# Shaping a nanobody against a Planococcus PilZ domain protein

An arginine flanked by tyrosines is the most distinctive residue of the site explored here. It lies in a loop near the start of the target, a PilZ domain protein from Planococcus, whose sequence as shown may be a single domain.

Target sequence: MFYNRQEHYRYAFGHPQELLIRSNEPSGTSLHYGLLLDVSPRGGKFFLEKELEKIKEEIDVEFTLNHEKLHLKAILLWKESTTEGWMYGMEFHKDPVKEMLINNELKAYLEFE

Starting nanobody (VHH) sequence: QVQLVESGGGSVQAGGSLRLSCAASGYTSSIHEMAWFRQAPGKGDERVAVIYRSIGIANYADSVKGRFTISQDNAKNTVYLQMNSLKPEDTALYYCASRDTGGYTNGYTNWGQGTQVTVSS

Every structure and binding outcome here is a computed prediction, with no laboratory measurement behind it. Each candidate is made from the working design, the best so far, and compared with it. Numbering is sequential along each chain and follows no antibody scheme.

## 1. N59D

Binder N59 lies in CDR2, and its contacts are unknown because the starting design cannot be placed reliably on the target. Is N59D an upgrade?

No, it is a predicted downgrade, and N59 stays. Placement remains uncertain with the negatively charged aspartate, so no contacts explain the result.

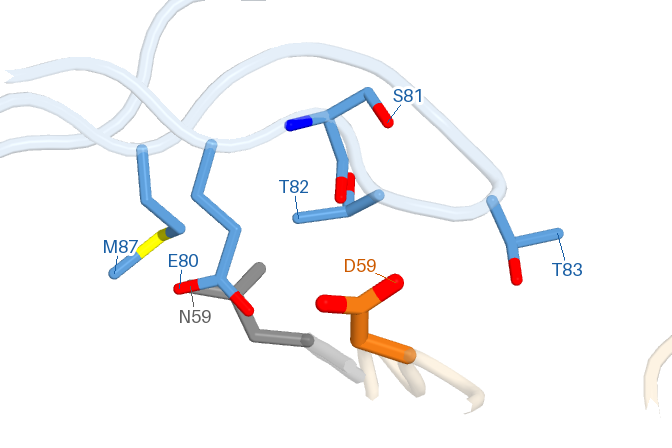
N59D is shown with target E80, S81 and T82, with the old side chain gray, the new one orange and target residues blue. Dashes in these pictures mark polar contacts in a single prediction; the text counts only contacts that most of the models share.

## 2. Y104G

Binder Y104, in CDR3, likewise has no dependable contacts. What happens to binding when the nanobody carries Y104G?

Binding is predicted to improve, and this becomes the working design. The nanobody now settles on the target, and the G104 backbone hydrogen-bonds to that of target R10. Losing a bulky ring, or gaining glycine's flexibility, may let the main chains meet.

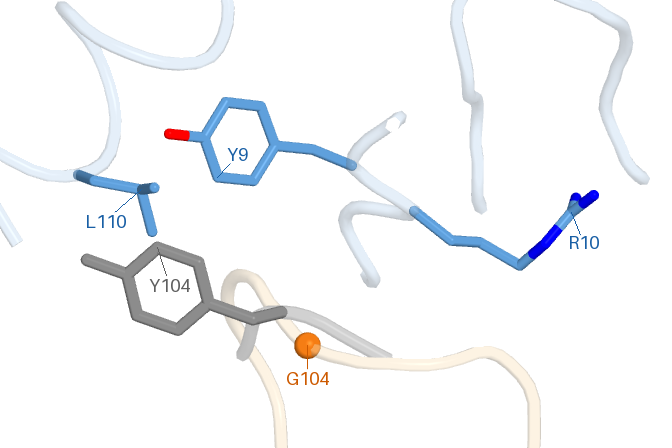
Y104G is shown with target Y9, R10 and L110.

## 3. T105V

Binder T105, in CDR3, makes no consistent contact with the target. What is the net effect of T105V, which exchanges its hydroxyl for a methyl group?

No net effect on binding is predicted, and T105 stays. Valine grazes target E7, while binder N106 loses its hydrogen bond to target R10. The extra nonpolar surface apparently finds little to cover.

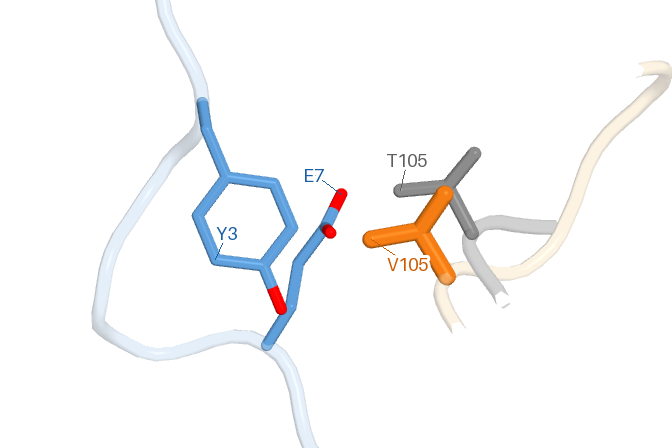
T105V is shown with target Y3 and E7.

## 4. R99I, T101V, G103I and N106Y

In CDR3, binder R99 forms a salt bridge with target D38 but lies near the positive target K45. Binder T101 rests on target G14, binder G103 skims target R10, Y11 and L110, and binder N106 leans on and hydrogen-bonds to target R10. Are R99I, T101V, G103I and N106Y together an upgrade?

Yes, a predicted upgrade, and all four are carried forward. I99 only brushes target R10, V101 covers target F13 and G14, and I103 nestles against target Y11, L106 and L110. Binder Y106 lies against target H8 and R10 and hydrogen-bonds to target S40, while binder T105 now meets target Y9. Added nonpolar contact and relief of charge repulsion plausibly outweigh the lost salt bridge, though no single replacement can take the credit.

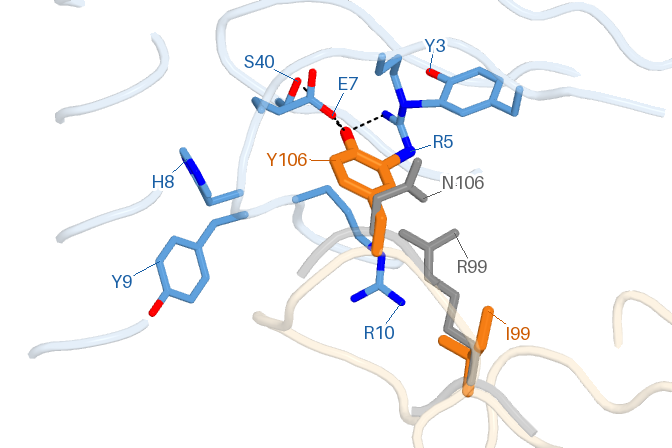
N106Y and R99I are shown with target residues including H8, Y9, R10 and S40.

## 5. A58K

Binder A58, in CDR2, shares a backbone-to-backbone hydrogen bond with target T83. How does binding respond to A58K?

It is expected to stay level, so A58 remains. Lysine keeps that bond and adds backbone hydrogen bonding to the same target residue, while binder T105 loses contact with target Y9. This position seems to work through its main chain, which either residue supplies.

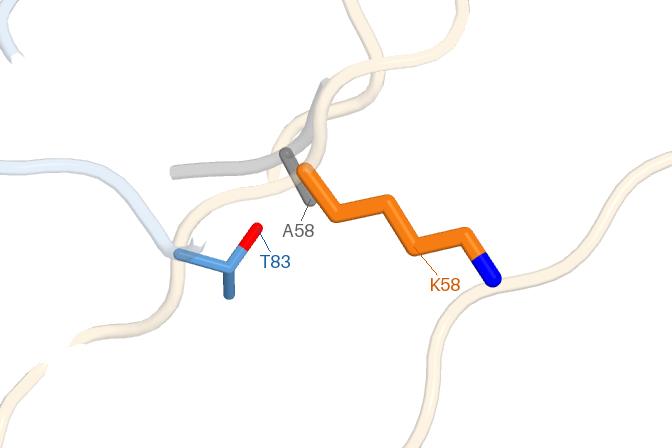
A58K is shown with target T83.

## 6. H32Y, D100P, G104N and T105G

Binder H32, in CDR1, sits against target A12 and L37 and hydrogen-bonds to the backbone of target F13. In CDR3, D100 grazes target A12, G104 pairs with the backbone of target R10, and T105 rests on target Y9. What is the net effect of H32Y, D100P, G104N and T105G?

Predicted binding is about the same, and the set is not kept. Y32 retains the packing and reaches target D38, hydrogen-bonding there instead. P100 and N104 preserve their predecessors' contacts, while G105 only skims target R10. Binder I103 gains contact with target Y9, and binder N59 loses contact with target T82. The replacements could each be neutral, or their effects could cancel.

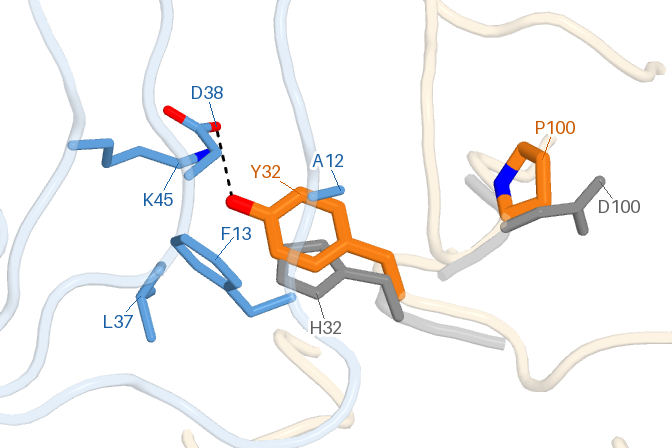
H32Y and D100P are shown with target A12, F13, L37 and D38.

## 7. H32W, Y52R, S54N and I57V

Binder H32 contacts target A12, F13 and L37. In CDR2, Y52 lies on target L37 and M87, S54 brushes target F13, G14 and P16, and I57 presses against target F47, T82 and E84. Is combining H32W, Y52R, S54N and I57V an upgrade?

No, it is a large predicted downgrade and is discarded. The nanobody no longer has a reliable placement. Tryptophan may crowd the interface, or arginine may bring charge onto a nonpolar patch, but the four effects cannot be separated.

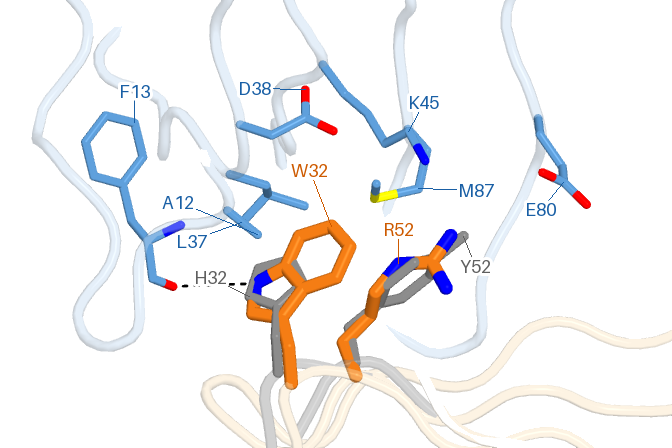
H32W and Y52R are shown with target residues including A12, L37, K45 and M87.

## 8. G102K and T105V

In CDR3, binder G102 hydrogen-bonds backbone to backbone with target A12, and binder T105 touches target Y9. What happens to binding with G102K and T105V?

It is predicted to deteriorate sharply, and neither is kept. No dependable arrangement of the complex emerges. Because T105V is neutral in an earlier design, suspicion falls on lysine, which may not fit where the backbones meet. However, T105 has since acquired a contact and could also matter.

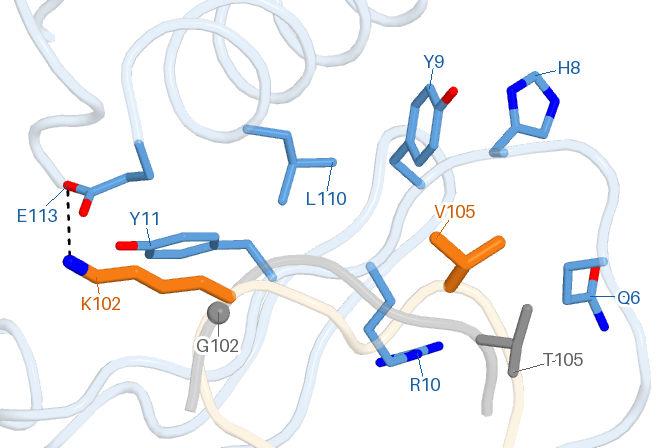
G102K and T105V are shown with target residues including Y9, R10 and Y11.

## 9. I57R

Binder I57, in CDR2, lies against target F47, T82 and E84. What is the net effect of altering the working design by I57R?

No net change in binding is computed, and I57 stays. Arginine still touches target F47, forms salt bridges with target E49 and E84, and hydrogen-bonds to the backbone of target T83. The cost of taking charged groups out of water and ordering a long side chain may offset these attractions.

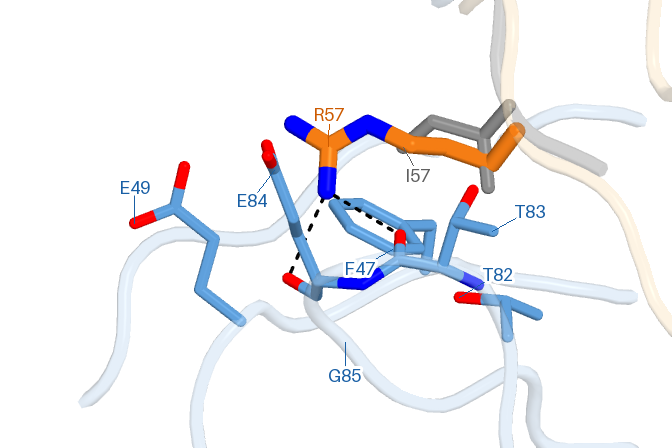
I57R is shown with target F47, E49, T83 and E84.

## 10. E33Y

Binder E33, in CDR1, forms a salt bridge with target K45. Is E33Y an upgrade?

No, the prediction is a severe downgrade, so E33 remains. The nanobody's position on the target becomes uncertain. The likely reason is that tyrosine removes the lysine's negative partner, although its bulk may contribute too.

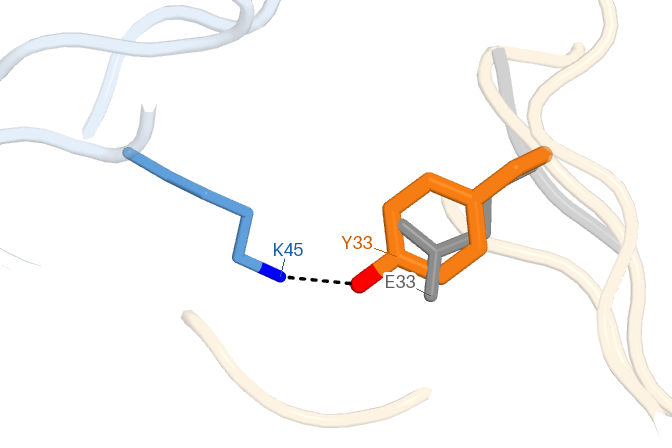
E33Y is shown with target K45.

## 11. S54Q and V101S

Binder S54, in CDR2, lightly touches target F13, G14 and P16, while binder V101, in CDR3, sits against target F13 and G14. What becomes of binding with S54Q and V101S?

It is expected to weaken, and the pair is dropped. Q54 makes fuller contact with target G14 and P16, but S101 only skims target A12, F13 and G14. Losing valine's nonpolar packing may be the cost, though neither replacement is tested alone.

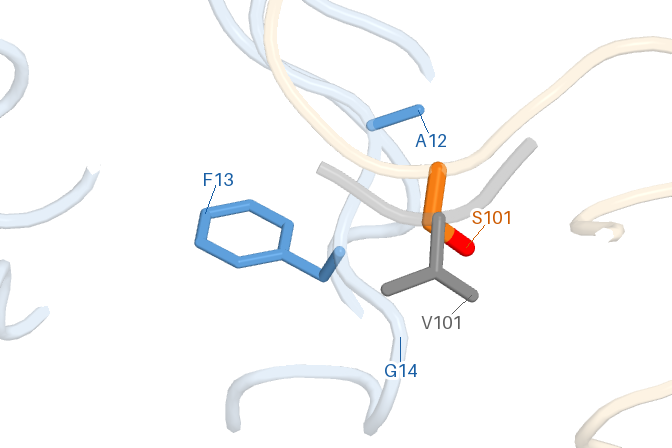
V101S is shown with target A12, F13 and G14.

## 12. Y52G

Binder Y52, in CDR2, rests on target L37 and M87. What is the net effect of Y52G?

A large net loss in binding is predicted, and Y52 stays. The candidate cannot be positioned with confidence. Removing the ring probably leaves a gap over these hydrophobic strand residues, and glycine may also loosen CDR2.

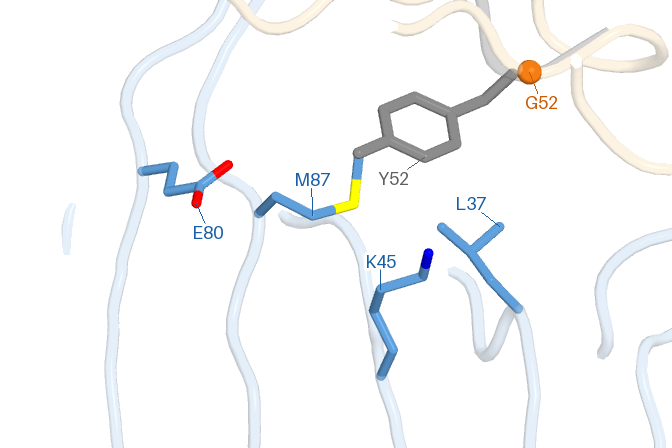
Y52G is shown with target L37, K45, E80 and M87.

## 13. I57V, V101L, I103V and G107S

Binder I57, in CDR2, contacts target F47, T82 and E84. In CDR3, V101 meets target F13 and G14, I103 meets target Y11, L106 and L110, and G107 grazes target R10. Do I57V, V101L, I103V and G107S make an upgrade?

No, they make a large predicted downgrade, and none is kept. Without a trustworthy model of the complex, the cause stays open. Each replacement is chemically mild, but shortening both isoleucines while enlarging the other residues may spoil a close fit.

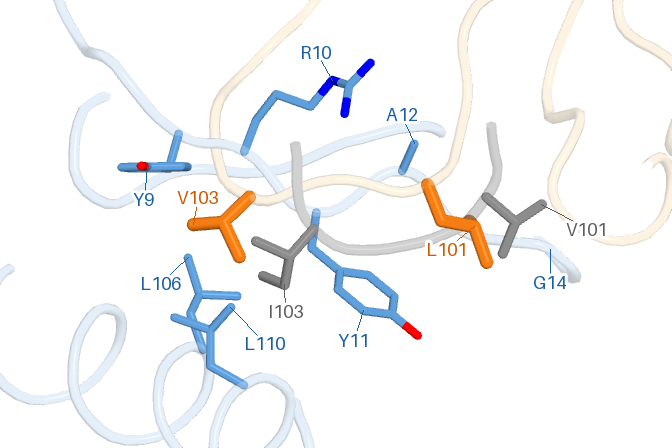
I103V and V101L are shown with target Y11, G14, L106 and L110, with the candidate laid onto the earlier design's pose.

## 14. Y106H

Binder Y106, in CDR3, lies against target H8 and R10 and hydrogen-bonds to target S40. What happens to binding when it becomes histidine, Y106H?

Modelled binding deteriorates, so Y106 remains. Histidine keeps only the contact with target R10. Binder A58 also loses its backbone bond to target T83, and binder T105 its contact with target Y9. The smaller ring probably cannot span the same surface, which may let the nanobody shift.

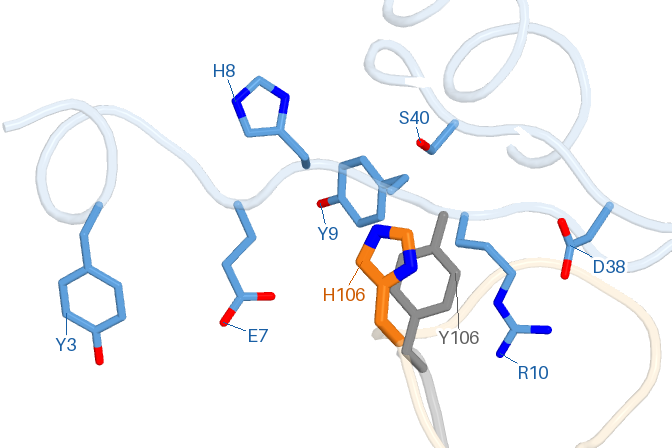
Y106H is shown with target residues including H8, R10 and S40.

## 15. I55V and I99W

Binder I55, in CDR2, sits against target L37 and F47, while binder I99, in CDR3, just reaches target R10. What is the net result of I55V with I99W?

It is a heavy loss in predicted binding, and both are dropped. The complex has no reliable arrangement. Valine may underfill the hydrophobic patch, tryptophan may crowd CDR3, or both may contribute.

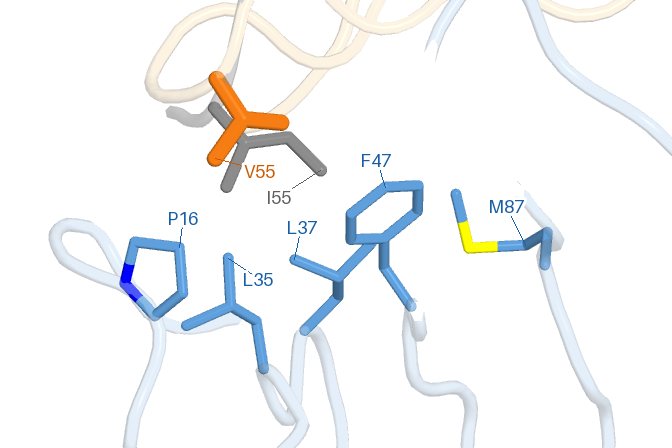
I55V is shown with target P16, L35, L37, F47 and M87.

## 16. H32Y and D100P

Binder H32, in CDR1, touches target A12 and L37 and hydrogen-bonds to the backbone of target F13. Binder D100, in CDR3, brushes target A12. Are H32Y and D100P on their own an upgrade?

Yes, a predicted upgrade, and both join the working design. Y32 lies against target A12, L37 and D38 and hydrogen-bonds to that aspartate. P100 still only brushes target A12, and binder Y52 loses contact with target L37. Tyrosine's reach may help, as may proline's stiffening of the loop. The comparison with candidate 6 suggests that G104N and T105G, taken together, cancel this benefit.

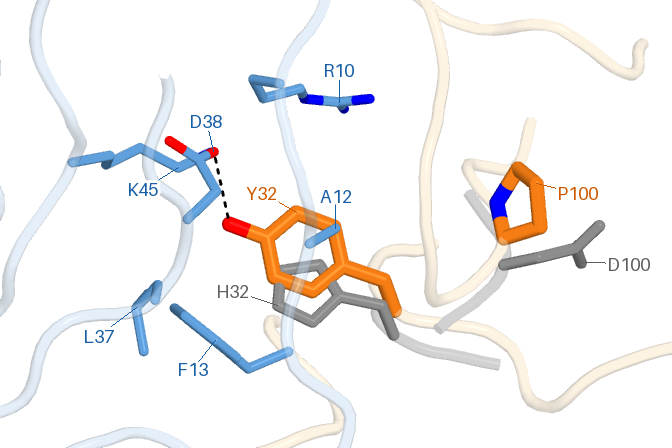
H32Y and D100P are shown with target residues including A12, L37 and D38.

## 17. R53W

Binder R53, in CDR2, has no lasting contact with the target. How does binding fare with R53W?

It is predicted to improve, and W53 is kept. Tryptophan makes no lasting contact either, so the contacts do not explain the gain. An indirect effect on loop shape or charge is possible.

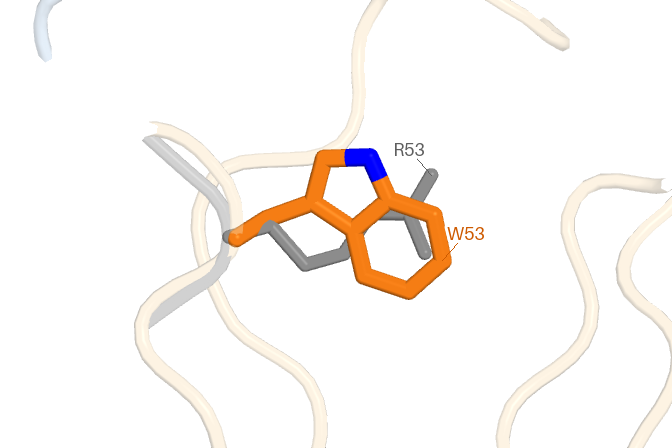
R53W is shown with no target residue close enough to be drawn.

## Which design comes out best?

Candidate 17 is the overall best. It carries H32Y, R53W, R99I, D100P, T101V, G103I, Y104G and N106Y, has a confidently modelled interface, and is predicted to bind far better than the starting nanobody.

Final sequence: QVQLVESGGGSVQAGGSLRLSCAASGYTSSIYEMAWFRQAPGKGDERVAVIYWSIGIANYADSVKGRFTISQDNAKNTVYLQMNSLKPEDTALYYCASIPVGIGTYGYTNWGQGTQVTVSS

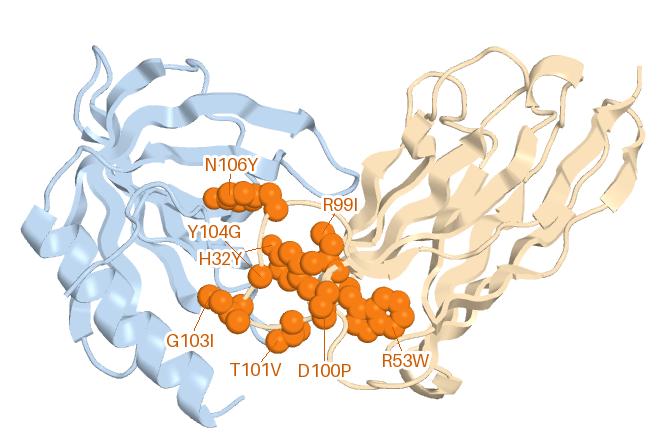
The whole final complex is shown with the target pale blue, the binder pale orange and side chains that differ from the start as orange spheres.

## What does this target want from a binder?

The predictions favor a CDR3 that runs closely along the target's arginine-bearing loop, with binder G102 and G104 pairing with the backbones of target A12 and R10. Around these glycines they favor nonpolar and aromatic side chains: V101 on target F13 and G14, I103 on target Y9 and L110, and Y106 on target H8 and R10. Binder I99 and P100 accompany them, though neither is introduced alone.

On the target's strands, the favored design covers L37, F47 and M87 with binder Y52, I55 and I57. Nearby charges get matching partners: binder E33 for target K45, binder Y32 for target D38, and binder N59 and framework R47 for target E80. Binder A58 holds target T83 through its backbone, and binder W53 is favored for reasons that remain unclear.

The predictions argue against replacing the binder's acid at 33 with tyrosine, removing the ring at 52, shrinking the ring at 106, or placing aspartate at 59 or tyrosine at 104. Combined replacements also cast doubt on serine at 101, bulk at 99 or 102, and shortened isoleucines at the interface. Positive side chains at 57 or 58 are tolerated, but their extra contacts bring no predicted gain in binding.